# Designing a nanobody against a Butyrivibrio inorganic pyrophosphatase

The target is an inorganic pyrophosphatase, an enzyme that hydrolyzes pyrophosphate, from an unclassified Butyrivibrio. The site consists mostly of loops and mixes aromatic side chains with acidic and basic ones.

Target sequence: MRKEHRDPDYSDIIGKLVNCKMDRPLGSTHPRFPQMVYPVNYGYVEGIFAGDGAEQDIYLLGINEPVEEYFGRVVAVYHRLNDNEDKWIVVPDGYEITEKEILDQISFQERFFEGELYM

Starting nanobody: QVQLVESGGGLVQAGGSLRLSCAASGSTALIYYMGWYRQAPGKERELVAAILSENGAKYYADSVKGRFTISRDNAKNTVYLQMNSLKPEDTAVYYCAAELKRTGEEYWGQGTQVTVSS

Every structure and every effect on binding described here is computed, not measured. Numbering is sequential along each chain and follows no antibody scheme. Mutations are always in the binder, and each candidate is built on, and compared with, the best design so far.

## CDR2 and the surface around target Phe33

The first candidate, Tyr33Leu/Leu52Lys/Ser53Thr, ranks worse than the starting nanobody. Originally, binder Tyr33 hydrogen-bonds to target Arg32 and lies against target Phe33, while binder Leu52 rests on target Phe33 and Met36. The mutant cannot be placed reliably. Losing a hydrogen bond and putting a charge beside nonpolar side chains are both plausible costs.

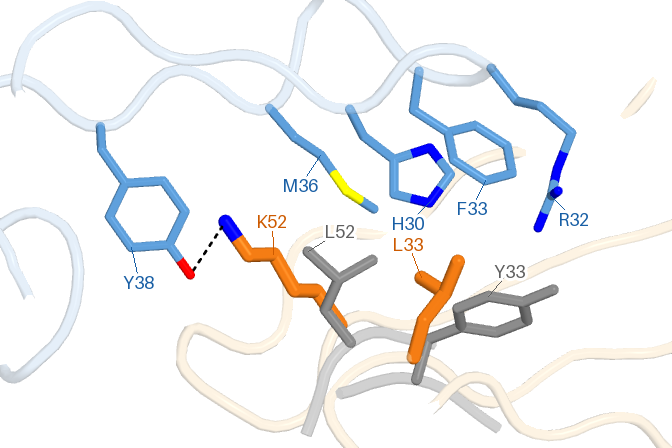
Tyr33Leu/Leu52Lys near target Arg32, Phe33 and Met36, with old side chains gray, new ones orange and target residues blue. Dashes in these pictures mark polar contacts in a single prediction; the discussion ignores those that don't recur across predictions.

Leu52Ala/Glu54Gln is also disfavored by the calculation. Binder Glu54 forms salt bridges with target Arg80 and Lys87 and hydrogen-bonds to target Tyr42, but sits near the like charge of target Asp57. Glutamine gives up the charge attraction along with the repulsion, and alanine offers less surface than leucine. No dependable structure shows how these effects balance.

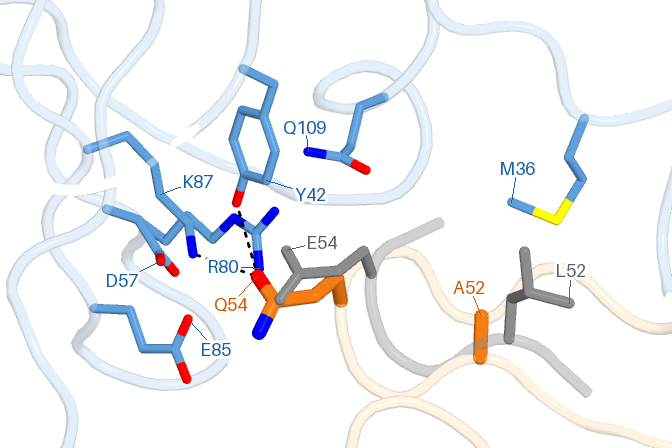
Leu52Ala/Glu54Gln with target Met36, Tyr42, Asp57, Arg80 and Lys87.

Leu52Ala/Glu54Gln/Lys58Ile ranks better and becomes the best design so far. Binder Ala52 still meets target Phe33, Gln54 hydrogen-bonds to target Tyr42 and, through its backbone, to target Arg80, and binder Asn55 gains a hydrogen bond to target Tyr38.

Only Lys58Ile separates this candidate from the previous one, so it makes the difference in this background. The contacts do not explain why: the lysine has no stable partner on the target, and the isoleucine only grazes target Phe33.

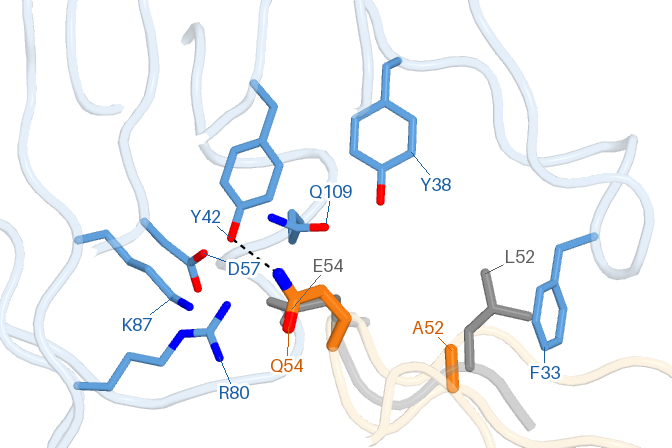
Leu52Ala/Glu54Gln with target Phe33, Tyr38, Tyr42 and Arg80.

With Ala52Gly/Tyr59Leu, predicted affinity is lower. Binder Leu59 reaches target Arg32 as well as the Phe33 that the tyrosine contacts, but Gly52 nearly loses touch with that ring, and binder Tyr32 no longer packs against it. Thinner coverage of target Phe33 may outweigh the gains, which include a salt bridge from binder Glu99 to target Arg32.

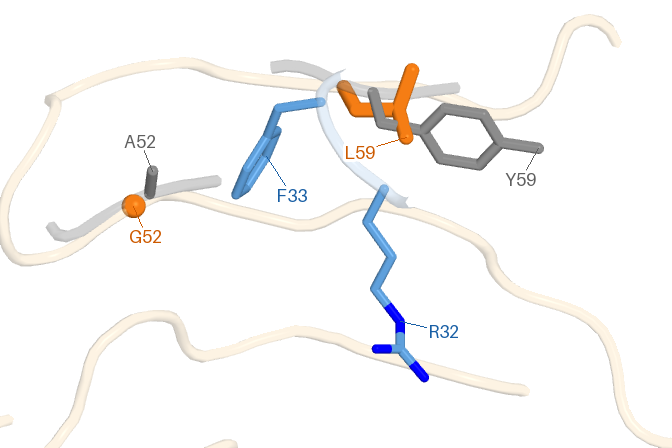
Ala52Gly/Tyr59Leu beside target Arg32 and Phe33.

## The CDR loops and the polar side of the site

Tyr32Phe/Arg102Ser is far less likely to bind, by the model. Binder Tyr32 hydrogen-bonds to target Tyr38, while binder Arg102 forms salt bridges with target Asp23 and Asp57 and leans on target Tyr44. Phenylalanine lacks the hydroxyl, and serine has neither arginine's charge nor its reach. The binding mode becomes uncertain, and either loss could be responsible.

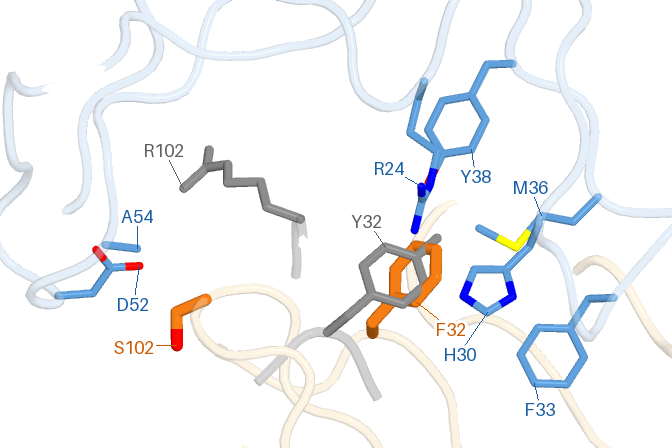
Tyr32Phe/Arg102Ser with target Arg24, His30, Phe33 and Tyr38.

Ala29Asn/Leu30Ala is computed to be favorable, and both mutations are carried forward. Where binder Ala29 simply rests on target Asp52, asparagine adds side-chain and backbone hydrogen bonds to it and reaches target Glu85. Binder Ala30 gives up most of leucine's contact with target Ala54, while binder Ser27 gains a hydrogen bond to the backbone of target Asp52. An amide that donates hydrogen bonds plausibly suits this acidic edge, though the smaller neighbor may contribute too.

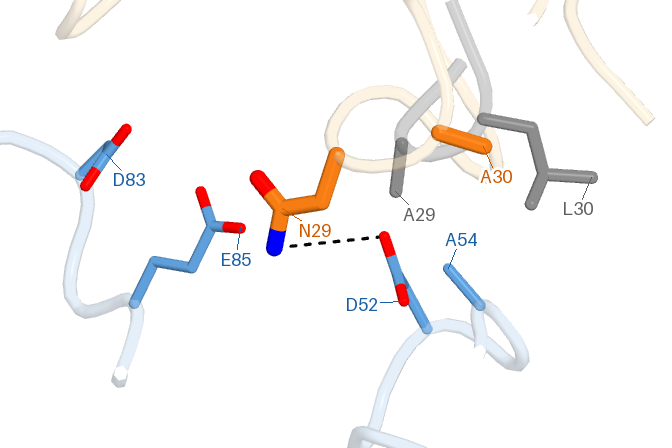
Ala29Asn/Leu30Ala near target Asp52, Ala54 and Glu85.

Ala30Asn/Asn55Asp ranks far worse, and no trustworthy complex emerges. Binder Ala30 has little contact to lose, but Asn55 nestles against target Met36 and Gln109 and hydrogen-bonds to target Tyr38. Aspartate keeps that shape while removing a donor and adding a charge, which could be costly to shield from water. An effect of binder Asn30 cannot be excluded.

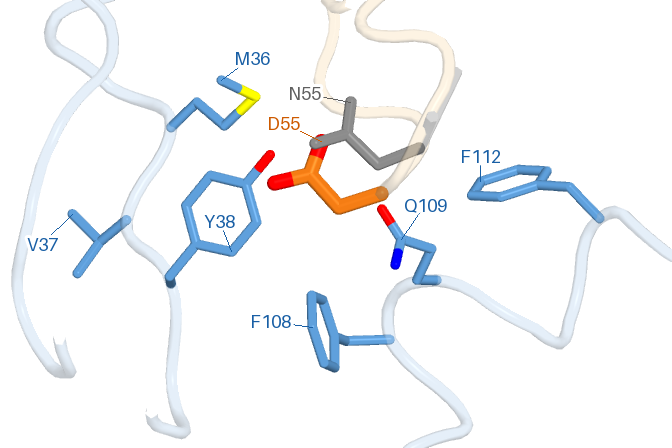
Asn55Asp among target Met36, Tyr38, Gln109 and Phe112.

The calculation strongly disfavors Asn29Ser/Gln54Ser. In the best design so far, binder Asn29 hydrogen-bonds to target Asp52, and binder Gln54 to target Tyr42. Serine is polar too, but it may be too short to span these gaps. That remains an inference because the mutant's placement is unreliable.

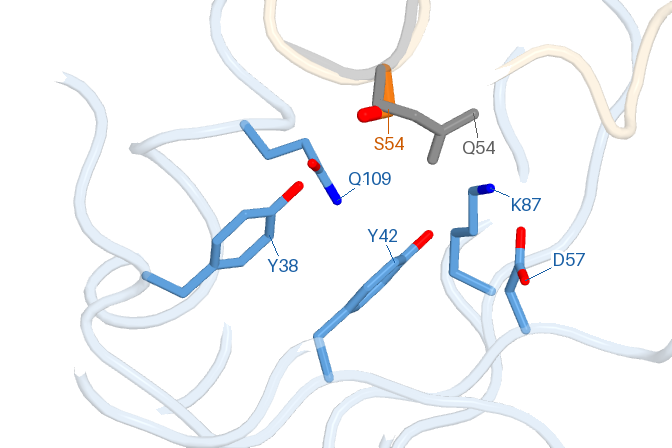
Gln54Ser laid onto the earlier design's pose, with target Tyr42, Lys87 and Gln109.

For Tyr32Asp/Ile51Leu, predicted affinity is lower. Binder Tyr32 lies against target Arg24, His30 and Phe33 and hydrogen-bonds to target Tyr38. Aspartate trades these contacts for a salt bridge to that arginine and a hydrogen bond to the histidine. Binder position 51 only skims target Phe33 with either side chain.

CDR2 gains contacts, but binder Tyr37 loses its hydrogen bond to target Arg32, and binder Asn29 its backbone bond to target Asp52. A new salt bridge has to be weighed against what changes around it.

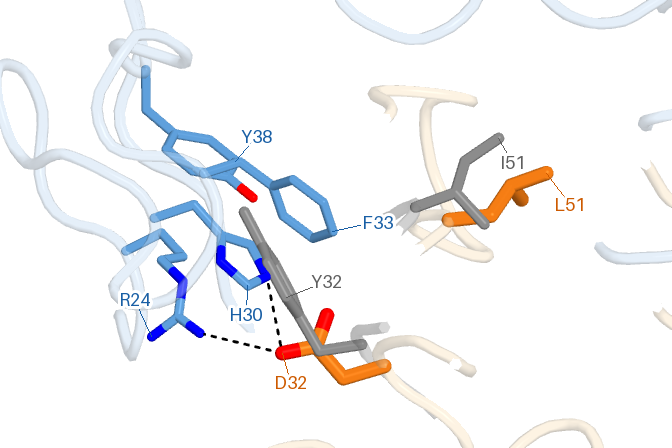
Tyr32Asp/Ile51Leu with target Arg24, His30, Phe33 and Tyr38.

Tyr32Phe/Arg102Tyr is computed to be very unfavorable, and its binding geometry is unresolved. Tyrosine at binder position 102 could in principle still pack against target Tyr44, but it cannot form salt bridges with target Asp23 and Asp57. Bulk may be no substitute for charge, although the hydroxyl of binder Tyr32 is again lost at the same time.

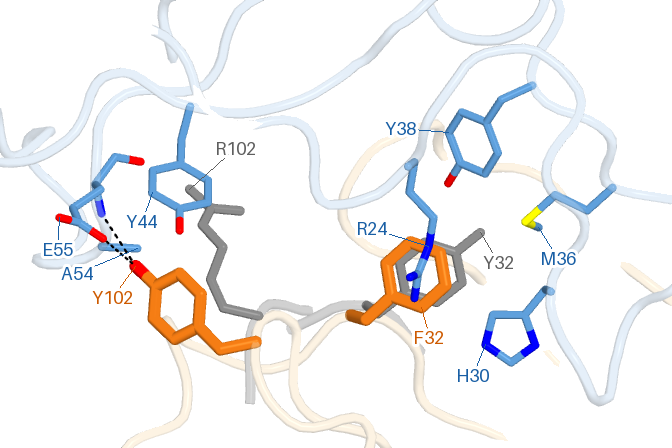
Tyr32Phe/Arg102Tyr with target Arg24, His30, Tyr38, Tyr44 and Glu55.

Tyr32Ser/Arg102Val likewise ranks far worse. Serine removes the ring that covers target Arg24, His30 and Phe33. Valine cannot reproduce arginine's salt bridges, and its side chain offers no hydrogen bond to the backbone of target Glu55, another of arginine's partners. The model settles on no clear arrangement, so the two effects cannot be separated.

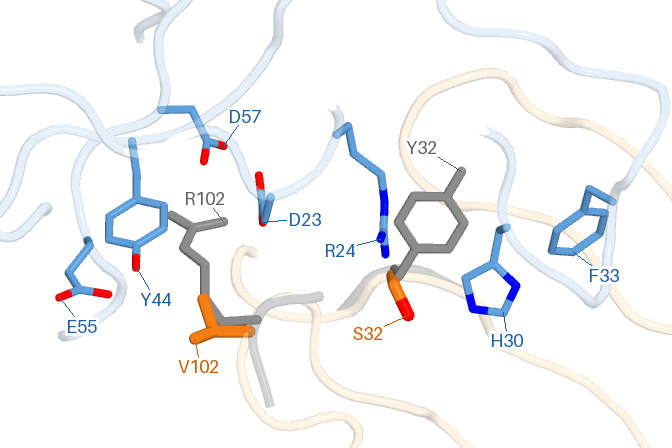
Tyr32Ser/Arg102Val laid onto the earlier design's pose, with target Asp23, Arg24, His30, Tyr44 and Asp57.

Tyr32Glu/Tyr33Asn is more likely to bind, by the model, and becomes the best design so far. Binder Glu32 loses tyrosine's contacts with target Phe33 and Tyr38 but forms a salt bridge with target Arg24 and stays against His30. Binder Asn33 keeps the hydrogen bond to target Arg32 and the contact with Phe33, and now hydrogen-bonds to target His30. In CDR2, Gln54 switches its hydrogen bond from target Tyr42 to Arg80, and binder Asn55 gains one to target Gln109.

Aspartate at binder position 32 also pairs with target Arg24, so that bridge alone is not the explanation. Glutamate's extra length, the neighboring asparagine or both may matter.

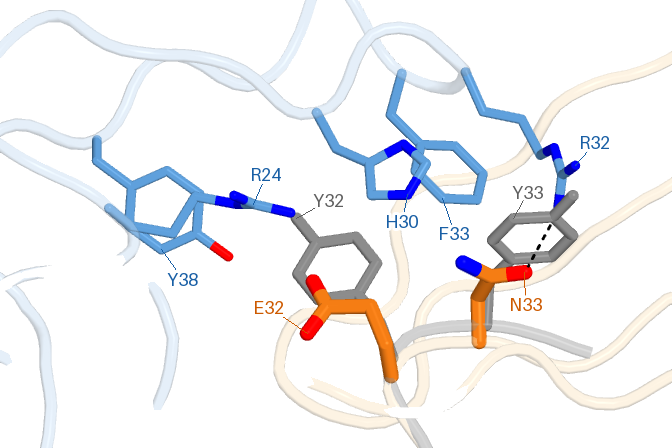
Tyr32Glu/Tyr33Asn with target Arg24, His30, Arg32 and Phe33.

## The CDR2 turn and the surrounding contacts

Predicted affinity is much lower with Asn55Pro/Gly56Arg/Tyr59His, which yields no convincing complex. Binder Asn55 now hydrogen-bonds to target Tyr38 and Gln109 and touches target Met36 and Phe112, while binder Tyr59 flanks target Phe33. Proline removes the amide and restricts the backbone, and replacing the adjacent glycine restricts it further. A distorted turn is a reasonable guess, though the smaller histidine ring may also count.

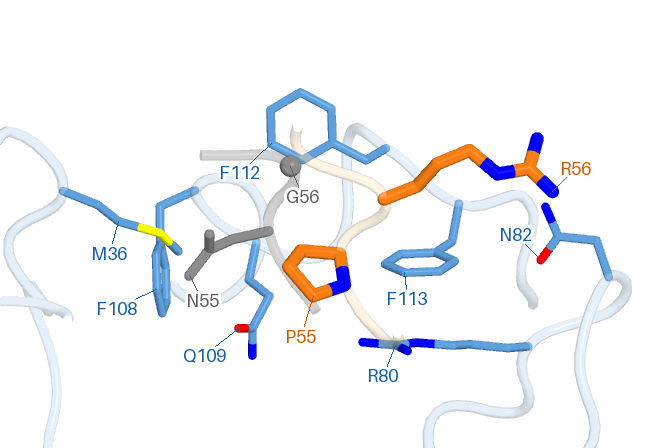
Asn55Pro/Gly56Arg near target Met36, Gln109, Phe112 and Phe113.

Asn29Ala/Ile58Leu ranks worse. By this stage binder Asn29 only packs against target Glu85, and alanine does the same. Leucine preserves the backbone hydrogen bond from binder position 58 to target Gln35. The visible loss lies elsewhere, between binder framework residue Asn74 and target Phe113, so contacts at the mutated positions do not account for the result.

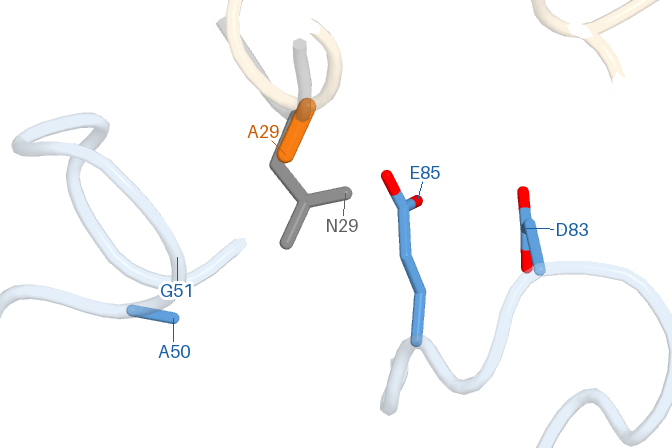
Asn29Ala beside target Asp83 and Glu85.

Ser27Gly/Ala52Ile/Tyr59Arg is strongly disfavored by the calculation, even though each new residue gains contact. Binder Gly27 makes a backbone hydrogen bond to target Asp52, Ile52 spreads across target His30, Phe33 and Met36, and binder Arg59 bonds to the backbone of target Arg32.

However, binder Asn33 loses its hydrogen bonds to target His30 and Arg32, and binder Tyr37 loses its bond to that same arginine. The new side chains may shift the fit of this target loop at the expense of its polar network.

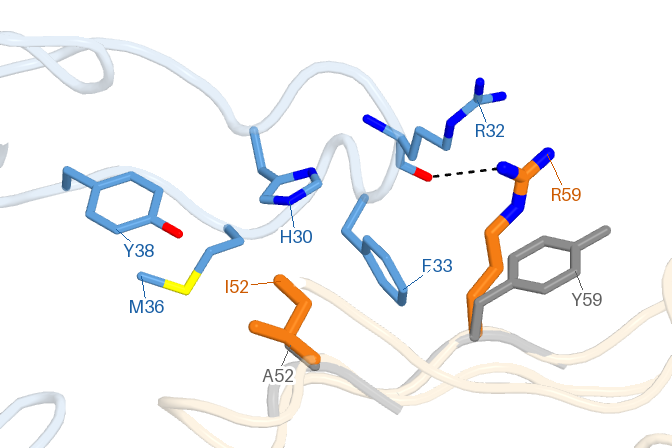
Ala52Ile/Tyr59Arg with target His30, Arg32, Phe33 and Met36.

By the model, Ile51Phe/Ser53Ala/Arg102Tyr is much less likely to bind, and its position on the target is uncertain. Binder Ile51 and Ser53 hardly meet the target, which makes the lost salt bridges from Arg102 to target Asp23 and Asp57 the leading suspect. A bulky phenylalanine could also disturb the nanobody's own packing.

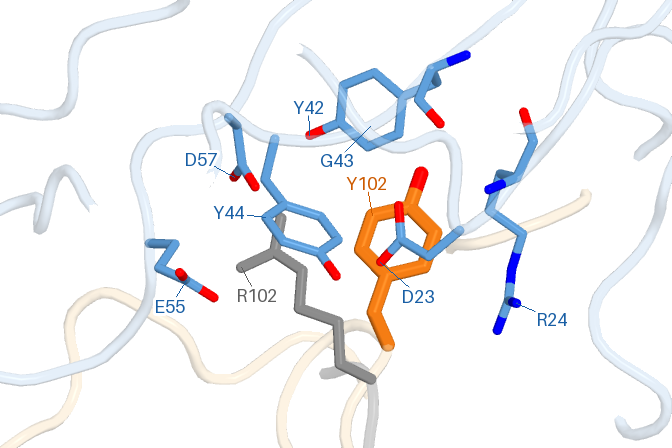
Arg102Tyr laid onto the earlier design's pose, with target Asp23, Tyr44, Glu55 and Asp57.

Ser27Glu/Ala52Gly/Ser53Tyr ranks far worse. Binder Glu27 brings a negative charge near target Asp52, binder Gly52 again nearly lets go of target Phe33, and binder Tyr53 only brushes target Arg80 and Phe113 despite its size. Binder Gln54 gains a backbone bond to target Arg80, but its packing on target Gln109 disappears, as does the hydrogen bond from binder Asn55 to that glutamine. Several losses probably add up.

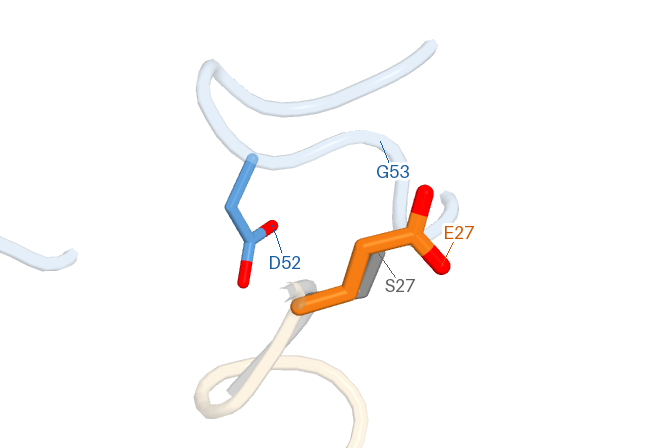
Ser27Glu beside target Asp52 and Gly53.

## What the site wants from a binder

The best design overall carries Ala29Asn/Leu30Ala/Tyr32Glu/Tyr33Asn/Leu52Ala/Glu54Gln/Lys58Ile. It ranks far better than the starting nanobody, and its interface is predicted with confidence.

Its sequence: QVQLVESGGGLVQAGGSLRLSCAASGSTNAIENMGWYRQAPGKERELVAAIASQNGAIYYADSVKGRFTISRDNAKNTVYLQMNSLKPEDTAVYYCAAELKRTGEEYWGQGTQVTVSS

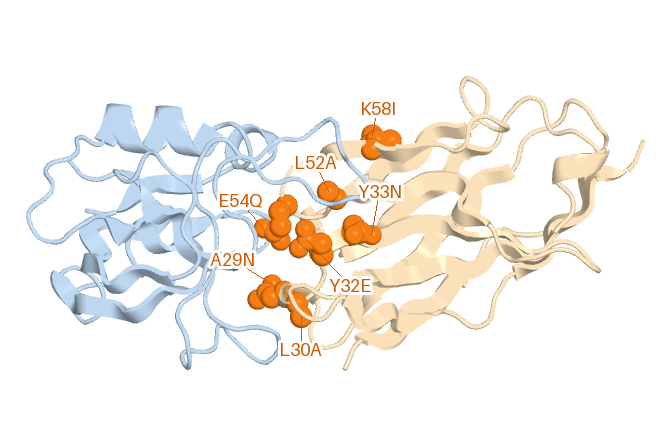
The whole final complex, with the target pale blue, the binder pale orange and side chains that differ from the start as orange spheres.

The predictions favor a binder that surrounds the target loop bearing His30, Arg32 and Phe33. Binder Asn33, Tyr37, Glu99 and Glu106 supply hydrogen bonds or negative charge, while Ala50, Ala52, Ala57 and Tyr59 enclose the target's phenyl ring. Alanine is the favored size at binder position 52, as candidates with glycine or isoleucine there rank worse, though always alongside other mutations.

They also favor complementary charges, with binder Glu32 facing target Arg24, and binder Lys101 and Arg102 facing the acidic patch of target Asp23, Asp57 and Glu85. Every candidate that replaces Arg102 ranks far worse, although none changes it alone. Neutral amides appear to suit binder positions 54 and 55, where they hydrogen-bond to target Arg80, Lys87, Tyr38 and Gln109. Binder Asn29, Ala30 and Ile58 belong to the favored set for less obvious reasons.

By these predictions, the things to avoid are removing the charge at binder position 102, shortening Gln54, putting an acid or proline at 55, and adding bulk that costs the hydrogen bonds to target His30 and Arg32.